# Side-chain swaps in a nanobody against dTTP/UTP pyrophosphatase

The target is the dTTP/UTP pyrophosphatase from Veillonella: MKLYLASGSPRRRELLDQLAIPFTVVKSTYEEHNEQYESPYELVEQQALGKALEAVLPEITANETPYVVLGADTIVVHRNHKLGKPANEIEAKTMLQELSGEYHEVVTGVALCRYEGAHQLVSQKVFHVRTKVYFFPLSDKEIIDYVATGEPLDKAGAYGIQGKGAYLVKGIEGSYTNVVGLPVEMVARELTQW

The starting nanobody, numbered sequentially rather than by an antibody scheme, is: QWQLVESGGGLVQAGGSLRLSCTASGFTFRRNYMGWYRQTAGNEREWVALISFSGVTKYADSVKGRFTISRDNAKNTVYLQMNSLKPEDTAVYYCTANVRPRGSPILEIYWGQGTPVTVSS

This is the structural model for those sequences.
């Protein structure tokens, strides 16, 4: 079954590659509407679904059906607040100070849209995955040094677990790949059961 | 438990209008993408319109400018206003939503039973 990834995230591509799941990257015209959702879990599910449904697909031939479009959306939740990407270094430092010495959740919404025929959507699987992430207590210097790397600016919660931000994380409860950017073990299982 | 009930179908002259309704029960309506699909005899179901929970709409090219999807979250209802109808619009029209079957952690697309629309020339 052909898989299209409606995401520009390099980490999501790497995760699919790690499980030898073949895919083609596509763009999506979805526009985020973060302020319209009460629940962070519903937010990531609906945004993942929107990204998949609004994917810009190549011309599909008969031997390329059925196919699946994968959308994903990841946020950080701390004390019932959503932490998006920081707008600047000041906001990044503030986010890291908030997370220091505490736990937060990384929440990813996943949408799998199955098509039969060129554009006939026939089924969908939409879900979210939650991982608790525990930070060490962080000094002001540790925070300043990490922000100076530039890593925080394109990441929800102002950190990434794989890169230099590995130093910040004391431990996790749940899916590691979810924290990276896609719970690829769950995606693979749902694709196999289809 | 979960239901999607379409209504408003019927026979109409070309150039006329119909308004389809789809009432949802047993799930949280305002949190769902809702959609309309149609199926002509001997063909695959084709997408017609989509509305996000926030009211963003998308349409198939064949219906743009003629059809309008809308929703009333207070009534748990999605509408499809069909104007300037053509014989080619003759189909069974299906409402769709994402719901969690039997407490599943996974939302799946759910289809109504459909409402037939016939446009005579």

All structures here are computer models, and their effects on binding are predicted, not measured.

1. In the binder's CDR3, R100 forms a salt bridge with target E45. Does R100K give the target a stronger partner than the starting design, our first parent? No, a far weaker one is predicted, with no reliable binding pose. Lysine keeps the charge, so arginine's reach or its broad hydrogen-bonding tip probably matters.

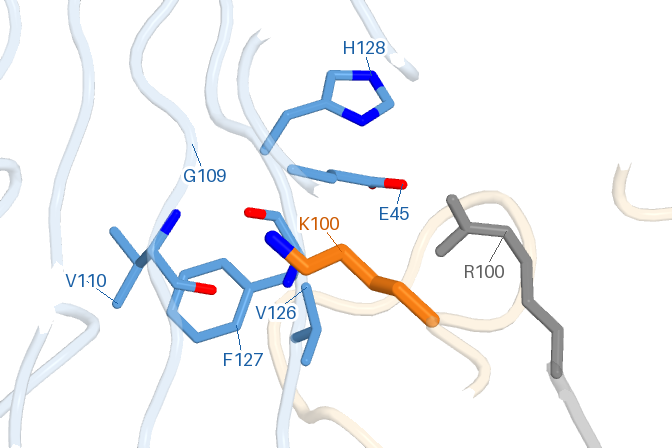
R100K laid onto the parent's pose, with the old side chain in gray, the new one in orange and target residues, including E45 and V126, in blue. In every panel, a dashed line is a polar contact in that particular model; the discussion ignores those that don't recur across predictions.

2. Binder N98 hydrogen-bonds to target Q124, while S54 and E108 only graze target Q36 and Q124, respectively. Is S54M+N98D+E108R an improvement or a regression? A large predicted regression. The variant finds no convincing placement. Charging a neutral hydrogen-bond partner at 98 may be costly, but the swaps cannot be judged separately.

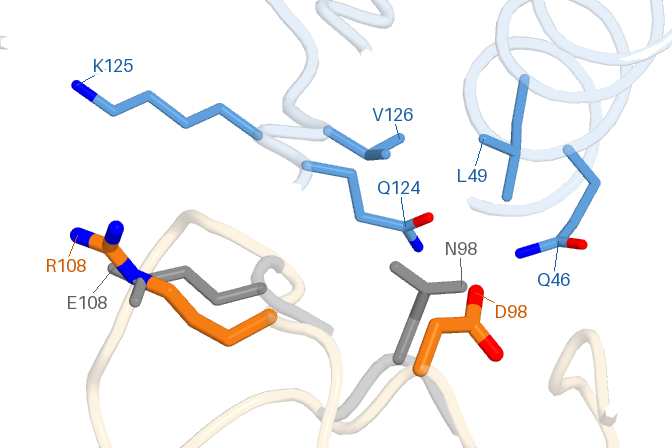
N98D and E108R near target Q124, K125 and V126.

3. Binder R30 pairs with target E38, L107 lies against target V126 with a backbone hydrogen bond, and I109 rests on target S123 and Q124. True or false: R30H+L107Y+I109V changes binding very little? False; predicted binding deteriorates sharply. Without a trustworthy pose, a lost salt bridge and crowding by tyrosine are only possible explanations.

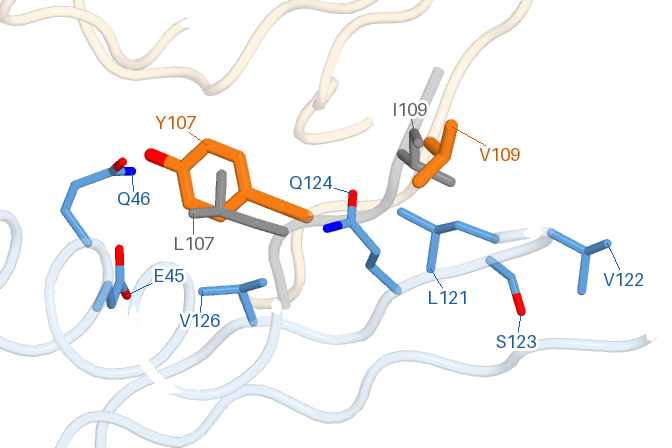
L107Y and I109V beside target E45, S123, Q124 and V126.

4. In CDR2, binder F53 leans on target Y37. Does F53V make a stronger partner than the parent? No, the prediction is much weaker, and the pose is uncertain. This parent may depend on an aromatic contact that the short valine cannot supply.

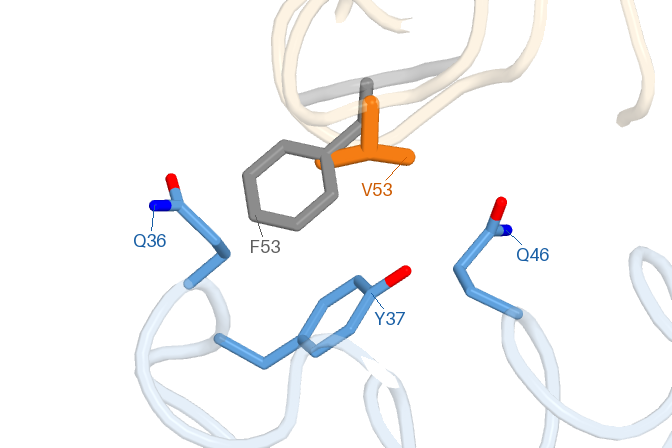
F53V laid onto the parent's pose, near target Q36, Y37 and Q46.

5. The binder's CDR1 arginines, R30 and R31, form salt bridges with target E38. R31 also pairs with target E42, and binder E108 skims target Q124. Is R30K+R31H+E108T a step forward or back? A step back in predicted binding, with no dependable pose. Histidine is mostly uncharged, so weaker pairing with this acidic patch is plausible, though untested alone.

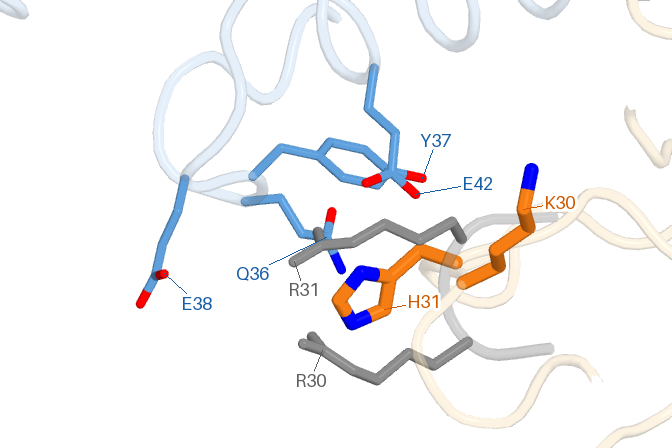
R30K and R31H near target E38 and E42.

6. Binder N98 bonds to target Q124, R100 pairs with target E45, and I109 touches target S123 and Q124. True or false: N98L+R100T+I109L leaves binding much as it is? False; computed binding falls steeply, and no clear pose emerges. Removing polar anchors from CDR3 is the likely cost, in line with the earlier variants at 98 and 100.

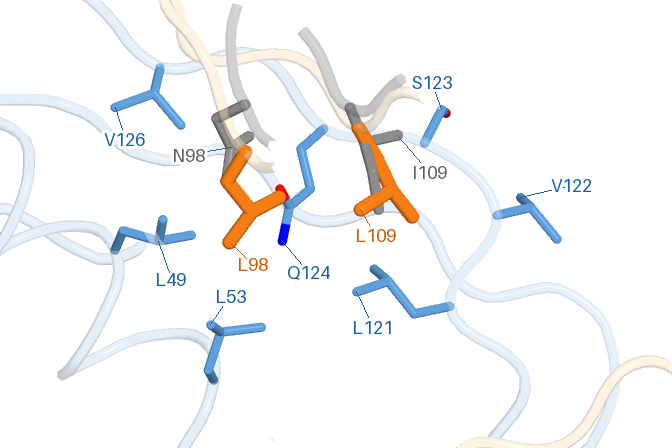
N98L and I109L laid onto the parent's pose, near target L49, S123 and Q124.

7. Binder L107 meets target V126 through packing and a backbone hydrogen bond. Does L107R give the target a stronger partner? Yes, a far stronger one is predicted, and it becomes the parent. Arginine keeps those contacts and adds a salt bridge to target E45. Its long stem apparently stands in for leucine while its tip reaches the acid. Elsewhere, some packing is lost, but binder Y33 gains a hydrogen bond to target E54, as does binder Y37 to the backbone of target L121.

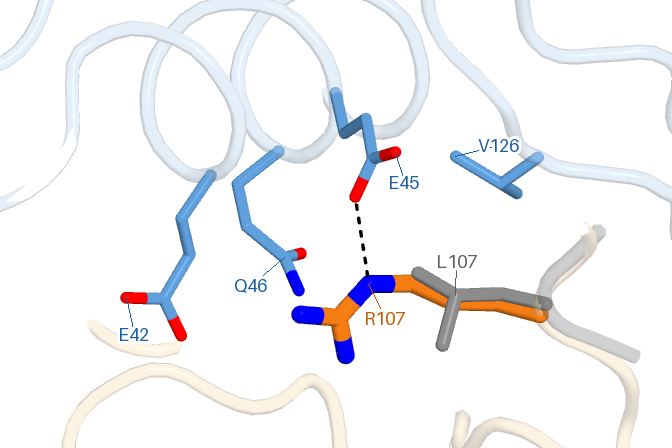
L107R with target E45 and V126.

8. In the new parent, binder F53 sits against target Y30 and H33. Is F53P an improvement or a regression? A predicted improvement, and it is carried forward. Proline makes no consistent contact with the target, so contacts do not explain the gain. It may favor a useful CDR2 shape that valine does not, or binder R107 may have made the aromatic ring dispensable.

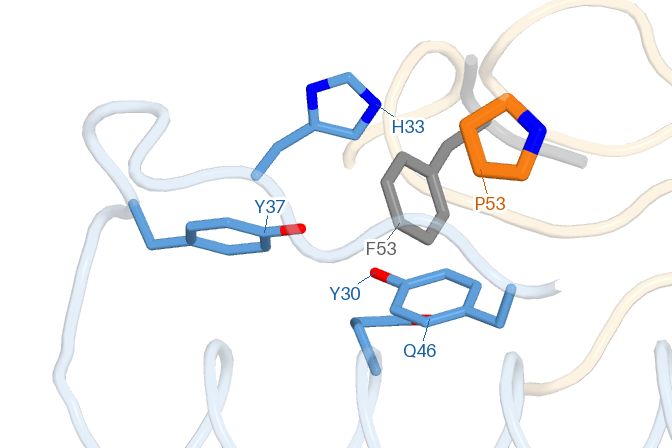
F53P near target Y30, H33 and Y37.

9. Binder I109 lies along target S123 and Q124. True or false: I109L makes little difference to binding? True, as modelled, so the parent stays. Leucine touches target L121 and Q124, seemingly trading one modest packing contact for another.

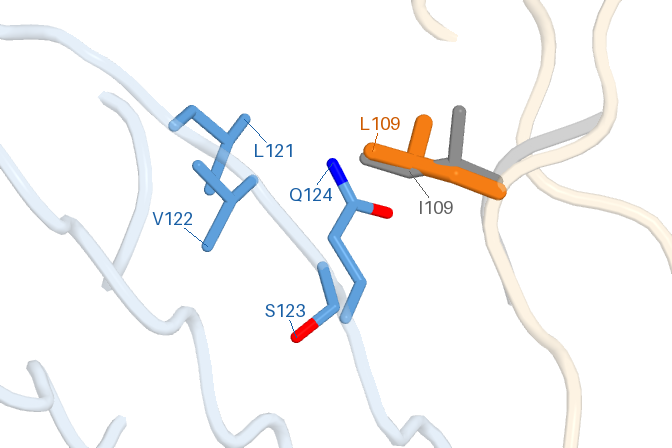
I109L beside target L121, S123 and Q124.

10. Binder Y33 covers target L49, G50 and L53 and hydrogen-bonds to target E54. Binder K58 bonds to the backbone of target L53, and I109 still touches target S123 and Q124. Does Y33P+K58T+I109L make a stronger partner? Yes, predicted binding improves, and this becomes the parent. The nanobody shifts, bringing P33 against target Q46, T58 against Y30 and L109 against Q124. In the framework, binder Y37 moves its hydrogen bond from target L121 to Q124, and R45 gains a backbone bond with target H119. Binder R31 lets go of target Q36 and Y37. Smaller residues at 33 and 58 may permit this new seating, but neither can take sole credit.

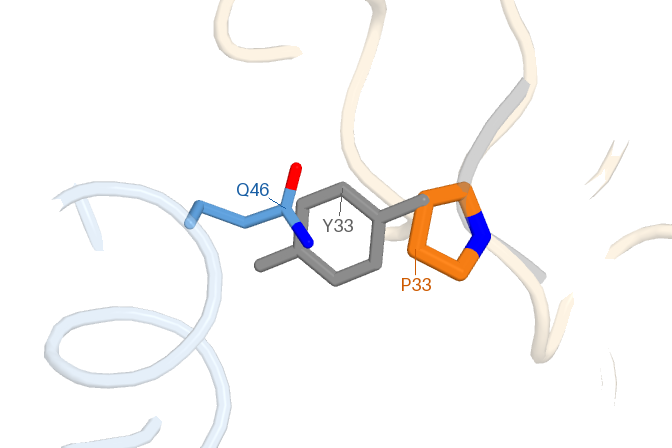
Y33P beside target Q46, with the old binder laid onto the new pose.

11. Binder R107 pairs with target E45 and holds target V126. Is the reversal R107L a gain or a loss against the parent? A loss in predicted binding. Leucine preserves the packing and backbone bond at V126 but gives up the salt bridge, which supports charge pairing as arginine's advantage.

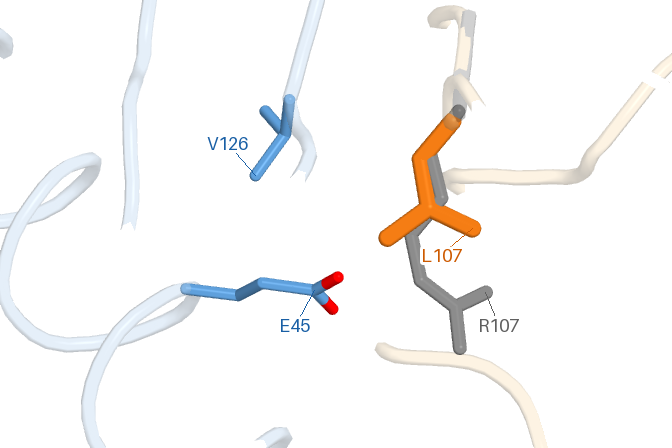
R107L with target E45 and V126.

12. Binder L109 rests on target Q124. True or false: L109I hardly alters binding? True; the predictions are on par, and the parent keeps leucine. Isoleucine adds contact with target S123, while binder S52 loses touch with target Q46. Either branched shape appears to suit this strand.

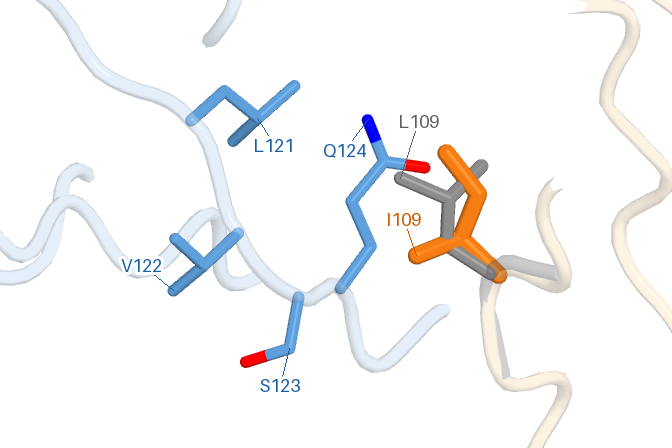
L109I beside target S123 and Q124.

13. Binder L50 touches target L49. In the shifted pose, binder P53 sits against target E42, and S54 hydrogen-bonds to that acid through both backbone and side chain. Does L50F+P53L+S54R give the target a stronger partner? No, a far weaker one is expected. F50 adds contact with target Q46 and the new leucine still meets E42, but R54 loses the hydrogen bonds and merely brushes target E38 and S39. Binder P33 and S52 also lose packing. Arginine may be too long for a site that suits serine, although the other swaps could contribute.

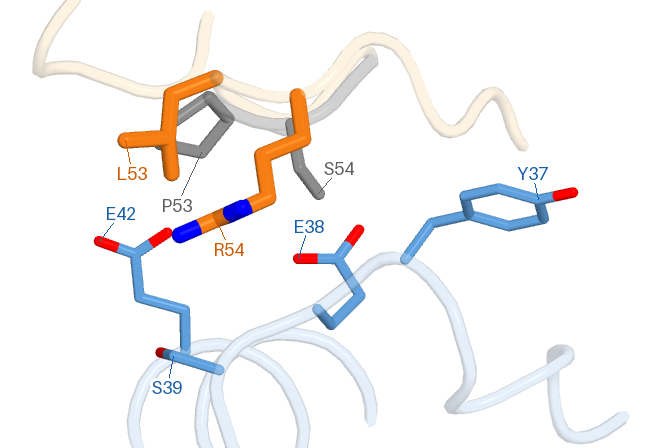
P53L and S54R near target E38, S39 and E42.

14. Binder S54 bonds to target E42, while E108 grazes target Q124 and L109 packs against it. Is S54T+E108I+L109I an improvement or a regression? A predicted regression. T54 keeps a side-chain hydrogen bond to E42 and packs against it, but loses the backbone bond. I108 remains peripheral, and I109 adds target S123. Since L109I alone is neutral, suspicion falls on threonine's extra methyl group or the lost charge at 108.

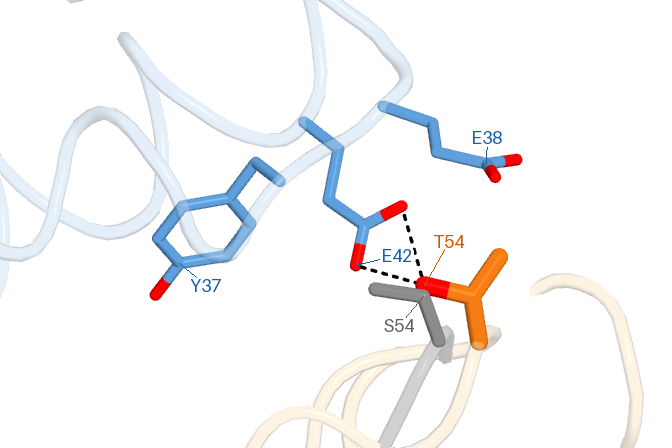
S54T with target Y37, E38 and E42.

15. Binder P53 presses against target E42. True or false: P53R changes binding very little? True in the prediction, so proline stays. Arginine keeps the packing and bonds to E42 through its backbone, but forms no salt bridge. Its charge seems to go unused, and added contacts from binder W47 and V56 bring no clear benefit.

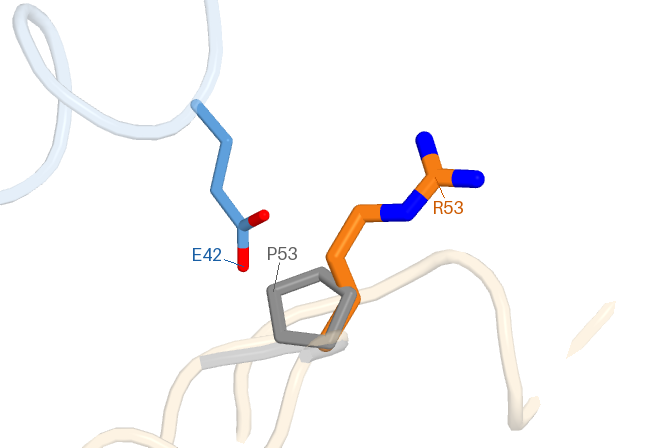
P53R beside target E42.

16. Binder S52 nestles among target Y37, E42 and Q46, hydrogen-bonding to E42. Binder V56 touches target Q36 and Y37, and Y59 just reaches target E54. Does S52I+V56L+Y59H make a stronger partner than the parent? No, a much weaker one is predicted. I52 still meets target Y37 and Q46 but loses E42, and neither L56 nor H59 holds a lasting contact. Even the unchanged binder S54 loses its bonds to E42, suggesting that added bulk pushes the loop off the acid.

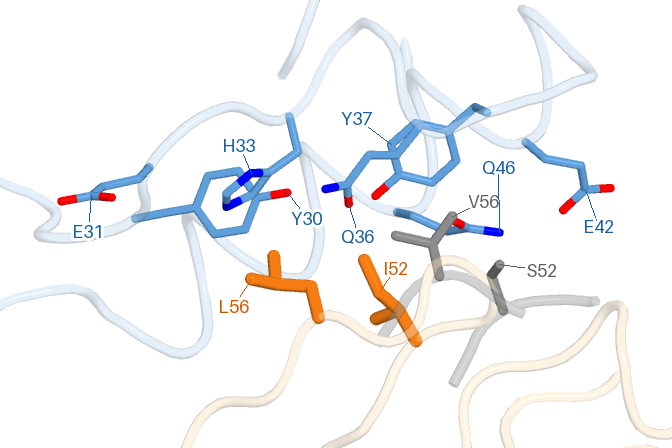
S52I and V56L among target Q36, Y37, E42 and Q46.

The best design overall is variant 10, which carries Y33P+F53P+K58T+L107R+I109L. It has a confidently modelled interface and is predicted to bind far better than the start.

Its sequence is: QWQLVESGGGLVQAGGSLRLSCTASGFTFRRNPMGWYRQTAGNEREWVALISPSGVTTYADSVKGRFTISRDNAKNTVYLQMNSLKPEDTAVYYCTANVRPRGSPIRELYWGQGTPVTVSS

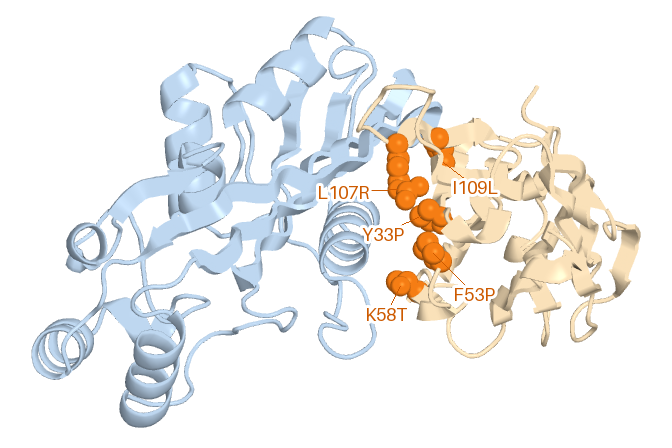
The final complex, with the target in pale blue, the binder in pale orange and the swapped side chains as orange spheres.

What does this target want from a binder? The predictions most clearly favor arginines at binder positions 100 and 107, both paired with target E45, with the backbone at 107 bonded to target V126. Along the neighboring strand, binder N98 and Y37 hydrogen-bond to target Q124, while binder R45, I106 and W111 add contacts whose importance is untested. Binder position 109 accepts either leucine or isoleucine.

In the final pose, the predictions favor small hydrogen-bond donors at binder positions 52 and 54, where serines hold target E42. Proline and arginine serve about equally between them, and compact residues at 33 and 58 are favored as part of a combination. The changes to avoid are shortening the CDR3 arginines and, judging from combined swaps, replacing binder N98 or crowding the CDR2 serines. Positive charge appears to help on this acidic surface where it can actually reach a partner.